# Tuning an antibody Fv against a cyanobacterial transcriptional regulator

Our target is a transcriptional regulator from Cyanophyceae, possibly a single domain of it.

Target sequence: MNNSNAYIELLKSFPPRPITVESELIATQETSDSLLDKGELTPDECDYLNLLGMLVYEYEQTLEPIPDIYGVELLNALI

Starting Fv, with VH and VL each numbered sequentially: VH: EVQLVESGGGLVQPGGSLRLSCAASGFTLSRYDMSWVRQAPGKGLEWVSVIYYTGRTRYADSVKGRFTISRHNSKNTLYLQMNSLRAEDTAVYYCARLHHDRDVWGQGTTVTVSS VL: DIVMTQSPSFLSASVGDRVTITCRASQGIFSPFLAWYQQKPGKAPKLLIYAASSLQSGVPSRFSGSGSGTEFTLTISSLQPEDFATYYCQQHQVFRPVTFGQGTKLEIK

Structure prediction before any mutation:
């Protein structure tokens, strides 16, 4: 487990939390984008990004795919 | 059914430009991260670019500054604008949804950069 | 970038053999983001294993994946004629550029 002061400062700057609503997703993505935009990443920054990525992944597992043409075919079957 | 169909490949001279298209059907393209992956003749797979569902983009170092990924949501189509083409860009270009167990690939479109 | 190194790069085997291909990552990979692909000449890659060890729908049960962290394996328990192909490991960690291993070509002996 990495407990360096630099890693702890990352955690304090944007505390990672389970994502339950879209606004939390957007905030997590914005933090990740800011880190990626600075260029070269330290090992602590890579670990922190990977943690944020896992949170986004877990949230995305709760999203259902939108039925594209399936609903139109069902509607046609009812008439 | 879920499907990706690439088009726009062809023969182009070095320094030229080409725009690839990828039509998606059976799913809403803007709900997923969408990638371009290429394969040079006799070589392995090389990731080229992604557009995240948020609209942010990322590029491989080998194409950064020359290629632009984009999408048109109402047409459900992904694009790759390729500028300043080089011989080493010669490859089959795949459009892909790299999404866990819901992975989708097109059949590819061939780009040949030759004098 | 996370470098993915496969071994072996080339493998000759007979029908019925047990085959193991190893993929090593230059940094630790969370298992949900590790995948294995099969590719036959002239065809798009086909997903075999997702999340390091989960079998994709429609893939025969002779394929299996294992590993975590920096070392992952793909195993074919009893090689069939249709399994002669090139195999790639792939990481797709969120927010990181996607990378593939260099490939392992599996040929009939």
């Amino acid at each position: 487990m990495n407990n360096s002061n630099a890693y702890i400062e990352l955690l304090k700057s944007f505390p990672p939390r389970p994502i339950t609503v879209e606004s939390e997703l957007i905030a997590t993505q914005e933090t990740s984008d800011s880190l990626l935009d600075k260029g070269e990443l330290t090992p602590d920054e890579c670990d922190y990004l990977n943690l944020l990525g896992m949170l986004v992944y877990e949230y995305e597992q709760t999203l259902e795919p939108i039925p594209d043409i399936y609903g139109v075919e069902l509607l046609n079957a009812l008439i | 059914e879920v499907q990706l169909v690439e088009s726009g490949g062809g023969l182009v001279q070095p320094g030229g430009s080409l725009r690839l298209s990828c039509a998606a059907s059976g799913f809403t393209l803007s709900r997923y991260d969408m990638s371009w992956v290429r394969q040079a003749p006799g070589k392995g797979l090389e990731w080229v670019s992604v557009i995240y569902y948020t609209g942010r983009t990322r590029y491989a170092d080998s194409v950064k500054g020359r290629f632009t990924i984009s999408r048109h949501n109402s047409k459900n189509t992904l694009y790759l604008q390729m500028n300043s083409l080089r011989a080493e860009d010669t490859a089959v270009y795949y459009c892909a949804r790299l999404h866990h167990d819901r992975d989708v690939w097109g059949q590819g479109t061939t780009v040949t950069v030759s004098s | 970038d996370i470098v993915m190194t496969q071994s072996p790069s080339f493998l000759s085997a007979s029908v019925g053999d047990r085959v193991t291909i190893t993929c090593r990552a230059s940094q630790g990979i969370f298992s949900p983001f590790l995948a294995w692909y099969q590719q036959k000449p002239g065809k798009a890659p086909k997903l075999l294993i997702y999340a390091a060890s989960s079998l994709q729908s429609g893939v025969p049960s002779r394929f299996s994946g294992s590993g975590s962290g920096t070392e992952f394996t793909l195993t074919i328990s009893s090689l069939q004629p249709e399994d002669f192909a090139t195999y790639y490991c792939q990481q797709h960690q969120v927010f990181r550029p996607v990378t593939f291993g260099q490939g392992t070509k599996l040929e009939i002996k």

Every structure and binding outcome here comes from computer prediction, and none has been measured in the lab.

## 1. VH R58->A

Our model suggests that VH R58->A hinders recognition of the target. In the starting design, this CDR-H2 arginine lies against target L36 and forms a salt bridge with target D37. Alanine has neither the reach nor the charge for that job, and the model can no longer place the antibody with confidence. We keep the arginine.

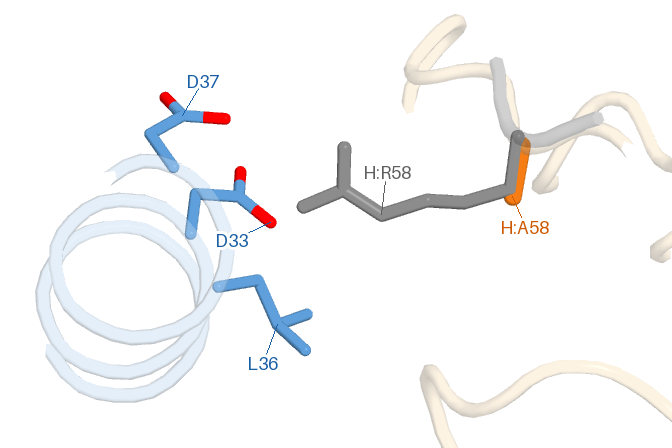
VH R58->A, laid onto the earlier pose near target D33, L36 and D37, with the old side chain gray, the new one orange and target residues blue. Only one of the repeated predictions is pictured each time, with dashes for its possible hydrogen bonds; some don't hold up in repeat predictions, and the text doesn't count them.

## 2. VH R58->D

Following VH R58->D, the complex is predicted to be less stable than the starting one. Again there is no reliable pose, so we have no new contacts to inspect. Aspartate would put a negative charge where arginine pairs with target D37, but neutral alanine also loses ground, so the simplest inference is that this spot needs the long, positive side chain. The starting design remains the best design so far.

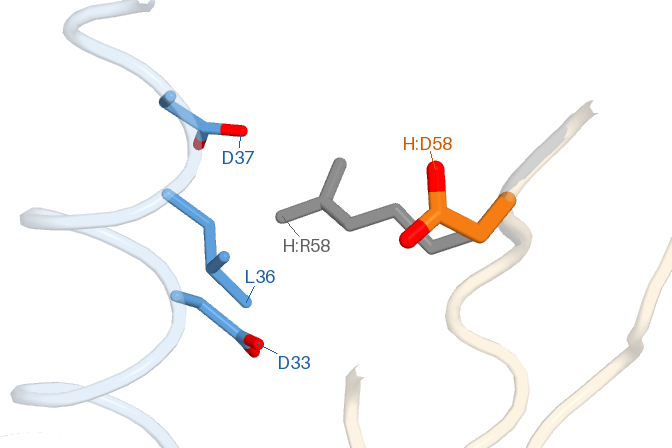
VH R58->D, laid onto the earlier pose beside target D33, L36 and D37.

## 3. VH R102->K

Once VH R102->K is made, the predicted interaction is about as strong as before. This CDR-H3 arginine only grazes target P65, and lysine does the same. Elsewhere, VH Y53 loses touch with target L25, at no evident cost. Swapping one long cation for another at such a light contact probably changes little, and we leave this candidate behind.

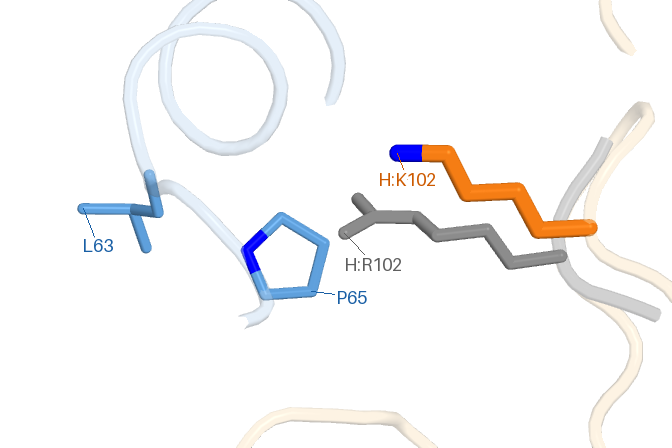
VH R102->K, shown with target L63 and P65.

## 4. VL F30->L

VL F30->L is a predicted gain for binding. Now we are in CDR-L1, where phenylalanine rests against target N50 and M54, and leucine keeps both partners. The new contacts turn up on the other chain: VH V2 meets target D68 and I69, and VH Y32 forms a hydrogen bond to the backbone of target I66.

Perhaps the smaller, more flexible hydrophobe fits this helix surface better and lets the whole Fv settle a little differently. This candidate becomes the best design so far.

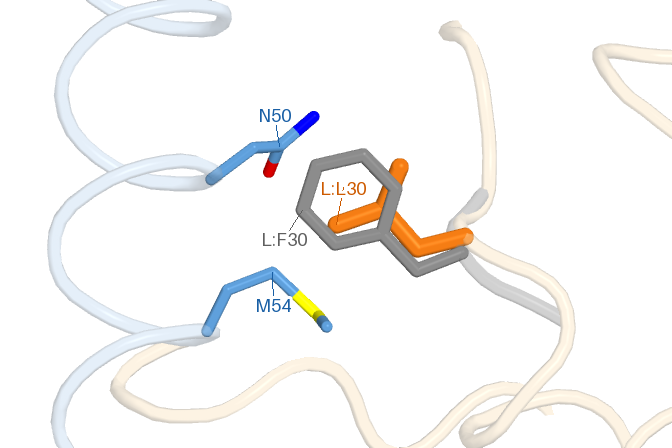
VL F30->L at target N50 and M54, with the old binder laid onto the new pose.

## 5. VL F33->Y

In this model, VL F33->Y appears to leave the antibody far worse at binding the target. The CDR-L1 phenylalanine sits against target M54 and Y57, and with tyrosine the model finds no trustworthy arrangement of the complex.

Notice that all we have added is a hydroxyl group. A plausible reading is that this snug hydrophobic contact has no room for it, or no hydrogen-bonding partner to offer it. The phenylalanine stays.

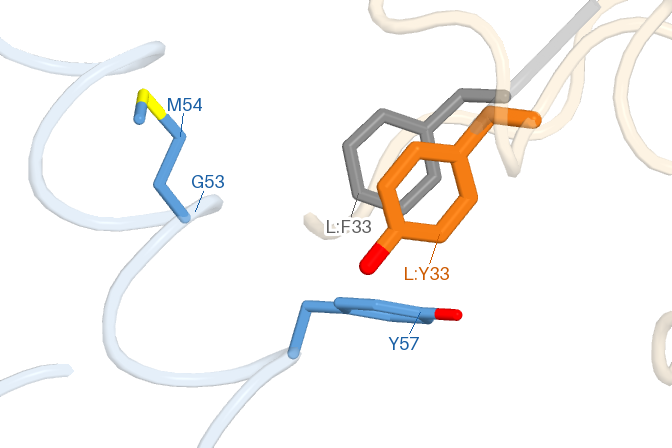
VL F33->Y, shown with target G53, M54 and Y57.

## 6. VH Y32->F

Our model suggests that VH Y32->F has little effect on recognition of the target. Here we take a hydroxyl away, this time in CDR-H1. The hydrogen bond to the backbone of target I66 goes, the ring now leans on that same residue, and VH V2 loses its contact with target I69. Either the new packing compensates or the hydrogen bond is worth little. We do not carry the substitution forward.

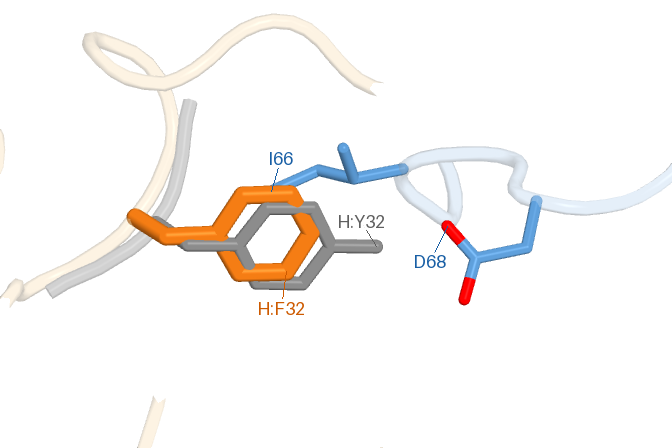
VH Y32->F, shown with target I66 and D68.

## 7. VH R97->N

Following VH R97->N, the modelled complex is about equally stable. In the best design so far, this arginine at the base of CDR-H3 forms a salt bridge with target D68. Asparagine gives that up and merely brushes target I66, while VH V2 again parts from target I69.

Why would a salt bridge matter so little? Target D68 lies in a loop, where an ion pair may be mobile and exposed to water, and so contribute weakly. With nothing gained, we keep R97.

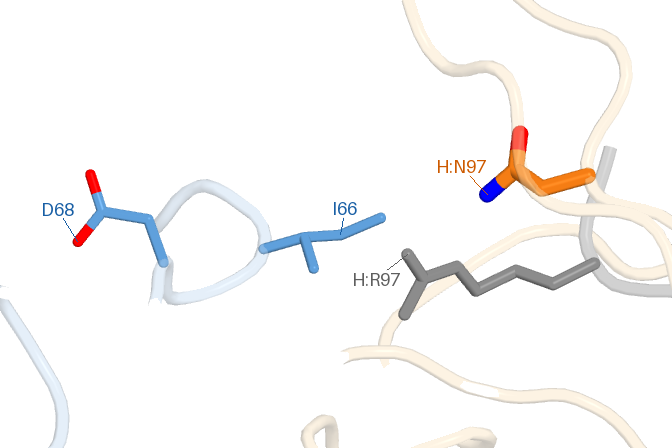
VH R97->N, shown with target I66 and D68.

## 8. VL F95->L

Once VL F95->L is made, the predicted interaction is essentially preserved. This CDR-L3 phenylalanine nestles among target Q29, S32, L52, G53 and V56, and leucine reaches the same set. That suggests the site wants hydrophobic bulk without insisting on a ring.

Around it, contacts are traded. VH R56 gains packing and a salt bridge with target E30, and VL V94 meets target Y57. Meanwhile, VH V2 lets go of target D68 and I69, and VH Y32 loses its hydrogen bond to target I66. We stay with phenylalanine.

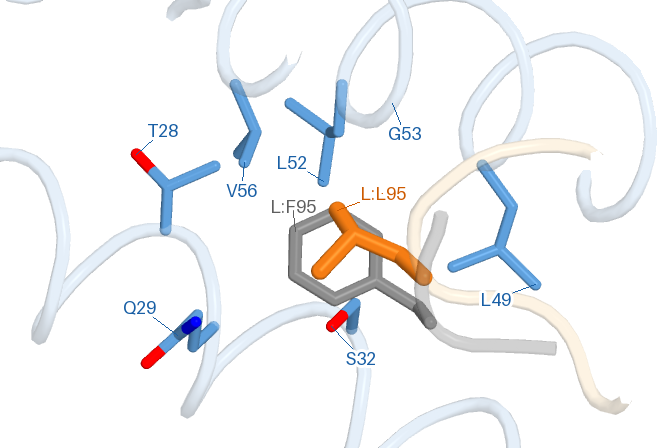
VL F95->L among target T28, Q29, S32, L49, L52, G53 and V56.

## 9. VH Y32->L

VH Y32->L is predicted to be roughly binding-neutral. Leucine cannot make tyrosine's hydrogen bond to the backbone of target I66, and it finds no lasting contact of its own. Over on the light chain, VL P32 picks up target M54. So the aromatic ring at VH position 32 seems dispensable along with the hydroxyl, and the best design so far is unchanged.

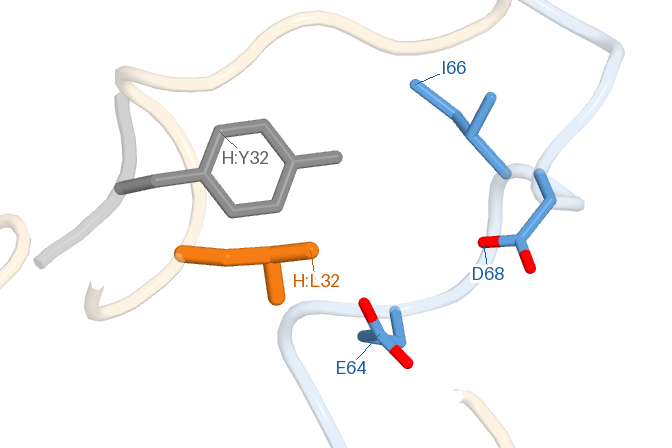
VH Y32->L, shown with target E64, I66 and D68.

## 10. VH Y32->G

In this model, VH Y32->G appears to leave the antibody no better or worse at binding. With the side chain gone entirely, the position has no persistent contact with the target, and VH V2 loses target I69.

Phenylalanine, leucine and glycine now tell us the same thing: the hydrogen bond to target I66 probably adds little. It is therefore an unlikely explanation for the earlier predicted gain from VL F30->L. We retain the tyrosine.

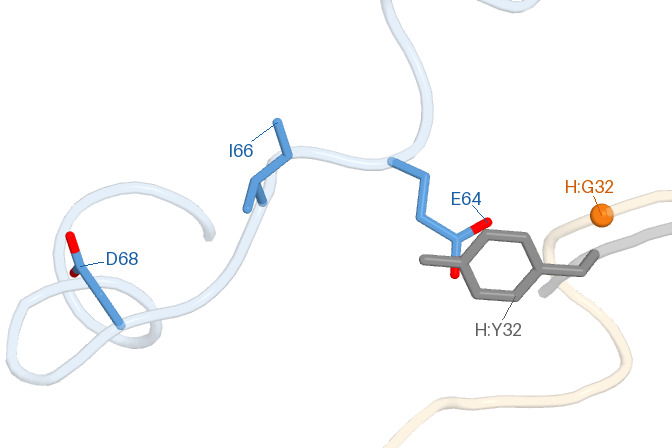
VH Y32->G, shown with target E64, I66 and D68.

## 11. VH R56->S

Our model suggests that VH R56->S enhances recognition of the target. Back in CDR-H2, arginine lies along target Q29 and forms a salt bridge with target D33. Serine keeps both partners, with a hydrogen bond replacing the salt bridge.

Now look at the neighbours. VH Y52 comes against target Q29, and VH T54 against target L25. Farther off, VH R102 gains a salt bridge with target D68, while VH Y32 loses its hydrogen bond to target I66. We can infer that a small polar side chain lets CDR-H2 sit closer to the helix while still satisfying the aspartate. This candidate, which also carries VL L30, is now the best design so far.

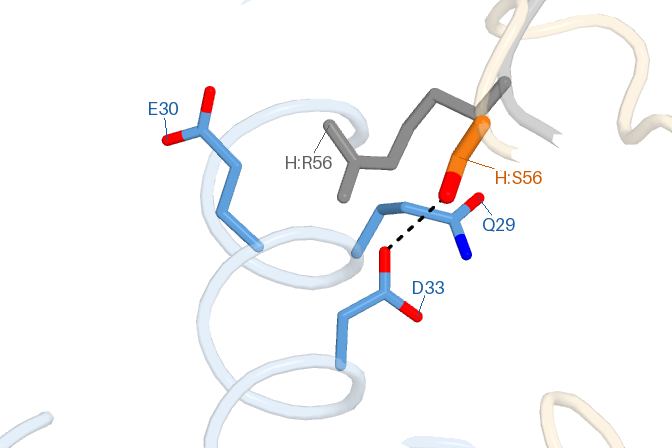
VH R56->S, shown with target Q29, E30 and D33.

## 12. VH S56->N

Following VH S56->N, the complex is predicted to be less stable. Asparagine still touches target Q29 and hydrogen-bonds to target D33, so its own contacts do not explain the drop. However, VH T54 loses target L25 and VH R102 loses its salt bridge with target D68, although VL F95 gains target G53.

Both arginine and asparagine fare worse than serine here, which fits the idea that extra bulk holds the loop away from the helix. We keep serine.

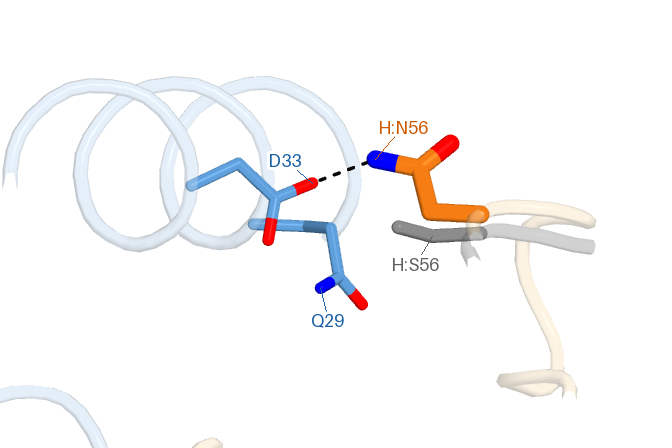
VH S56->N, shown with target Q29 and D33.

## 13. VH Y53->R

Once VH Y53->R is made, the predicted interaction is greatly strengthened. Tyrosine at this CDR-H2 position rests against target L25. Arginine keeps that contact, presumably through the hydrocarbon part of its side chain, and adds a salt bridge with target E22. One residue now serves both a hydrophobic patch and its acidic neighbour, which likely explains the gain.

VH R97 and VH R102 both lose their salt bridges with target D68, another sign that those pairings matter little. We adopt this candidate as the best design so far.

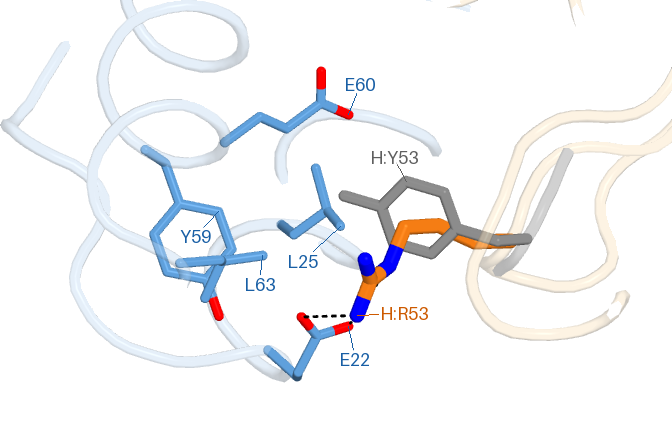
VH Y53->R, shown with target E22, L25, Y59, E60 and L63.

## 14. VL Q93->F

VL Q93->F is a large predicted loss for binding. The CDR-L3 glutamine hydrogen-bonds to target N50, whereas phenylalanine presses against target L49, N50 and G53 without that bond.

Other contacts do appear: VH H100 hydrogen-bonds to target E60, VH R102 meets target P65, and VL F95 reaches target L52. But VH T54 loses its hydrogen bond to target Q29, VH S56 slips off that same residue, and VL F95 leaves target T28. The ring may deprive target N50 of a polar partner and also shift the Fv enough to loosen CDR-H2. The glutamine stays.

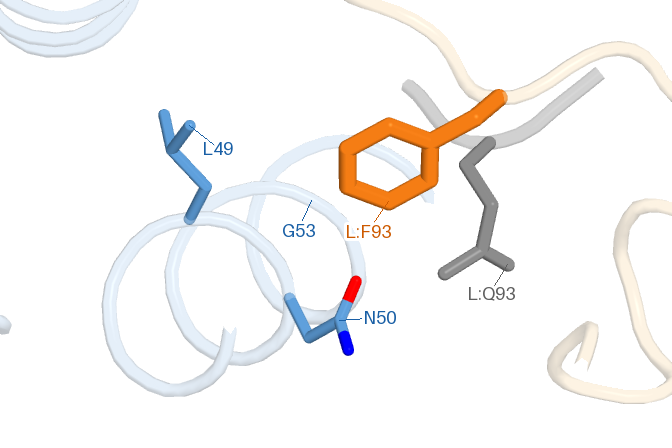
VL Q93->F, shown with target L49, N50 and G53.

## 15. VL L30->F

In this model, VL L30->F appears to leave the antibody worse at binding the target. This restores the original residue, now alongside the CDR-H2 substitutions, and either side chain contacts target N50 and M54.

With the ring back, VL F95 gains target L52 and G53, and VL R96 hydrogen-bonds to target N50. In exchange, VH R53 loses target L25, VH T54 loses target I26, and VL P32 loses target M54. Leucine is favored in both backgrounds, perhaps because the larger ring alters how the Fv sits. We keep leucine.

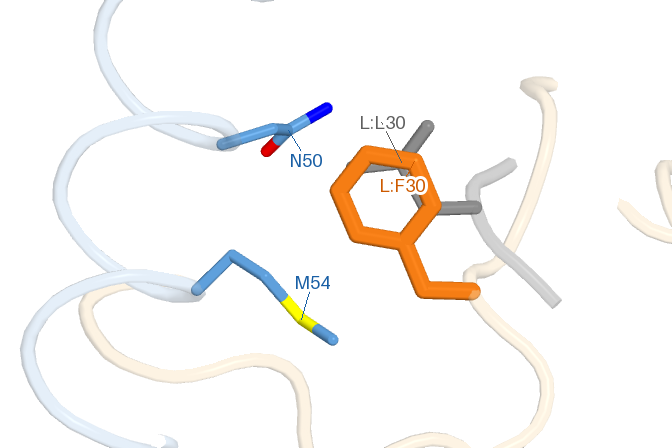
VL L30->F, shown with target N50 and M54.

## What this target wants

The best design overall is candidate 13, which combines VL F30->L, VH R56->S and VH Y53->R. It has a confidently modelled interface and is predicted to bind far better than the starting Fv.

Final sequences: VH: EVQLVESGGGLVQPGGSLRLSCAASGFTLSRYDMSWVRQAPGKGLEWVSVIYRTGSTRYADSVKGRFTISRHNSKNTLYLQMNSLRAEDTAVYYCARLHHDRDVWGQGTTVTVSS VL: DIVMTQSPSFLSASVGDRVTITCRASQGILSPFLAWYQQKPGKAPKLLIYAASSLQSGVPSRFSGSGSGTEFTLTISSLQPEDFATYYCQQHQVFRPVTFGQGTKLEIK

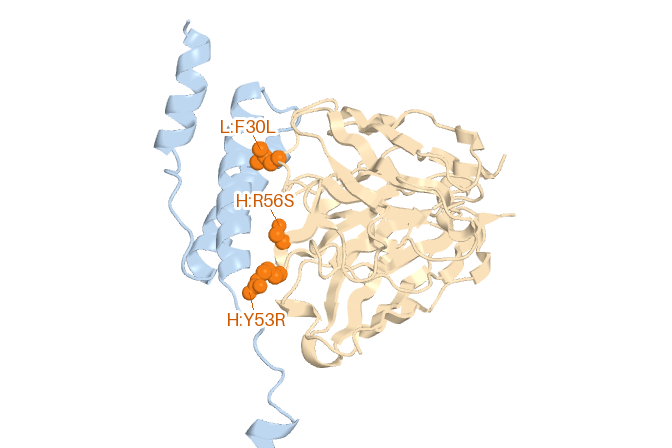
The whole final complex, with the target pale blue, the binder pale orange and the side chains that differ from the start as orange spheres.

On the heavy chain, the predictions favor a CDR-H2 matched to the acidic helical stretch from target E22 to D37. That means arginine at VH 53 for target E22 and L25, and arginine at VH 58 for target D33, L36 and D37. Between them, a small polar serine at VH 56 bonds to target D33, while VH Y52 and T54 lie against target Q29.

On the light chain, they favor hydrophobic side chains of the right size: leucine at VL 30 against target N50 and M54, phenylalanine at VL 33 against target M54 and Y57, and phenylalanine or leucine at VL 95 near target Q29, S32 and V56. VL 93 is best left as glutamine, a polar partner for target N50.

The predictions argue against removing or reversing the charge at VH 58, enlarging VH 56, adding a hydroxyl at VL 33, or placing phenylalanine at VL 30 or 93. The substitutions tried at VH 32, 97 and 102, which face the target's loop from P65 to D68, make little difference. What the model appears to reward is a close, chemically matched fit to the helices.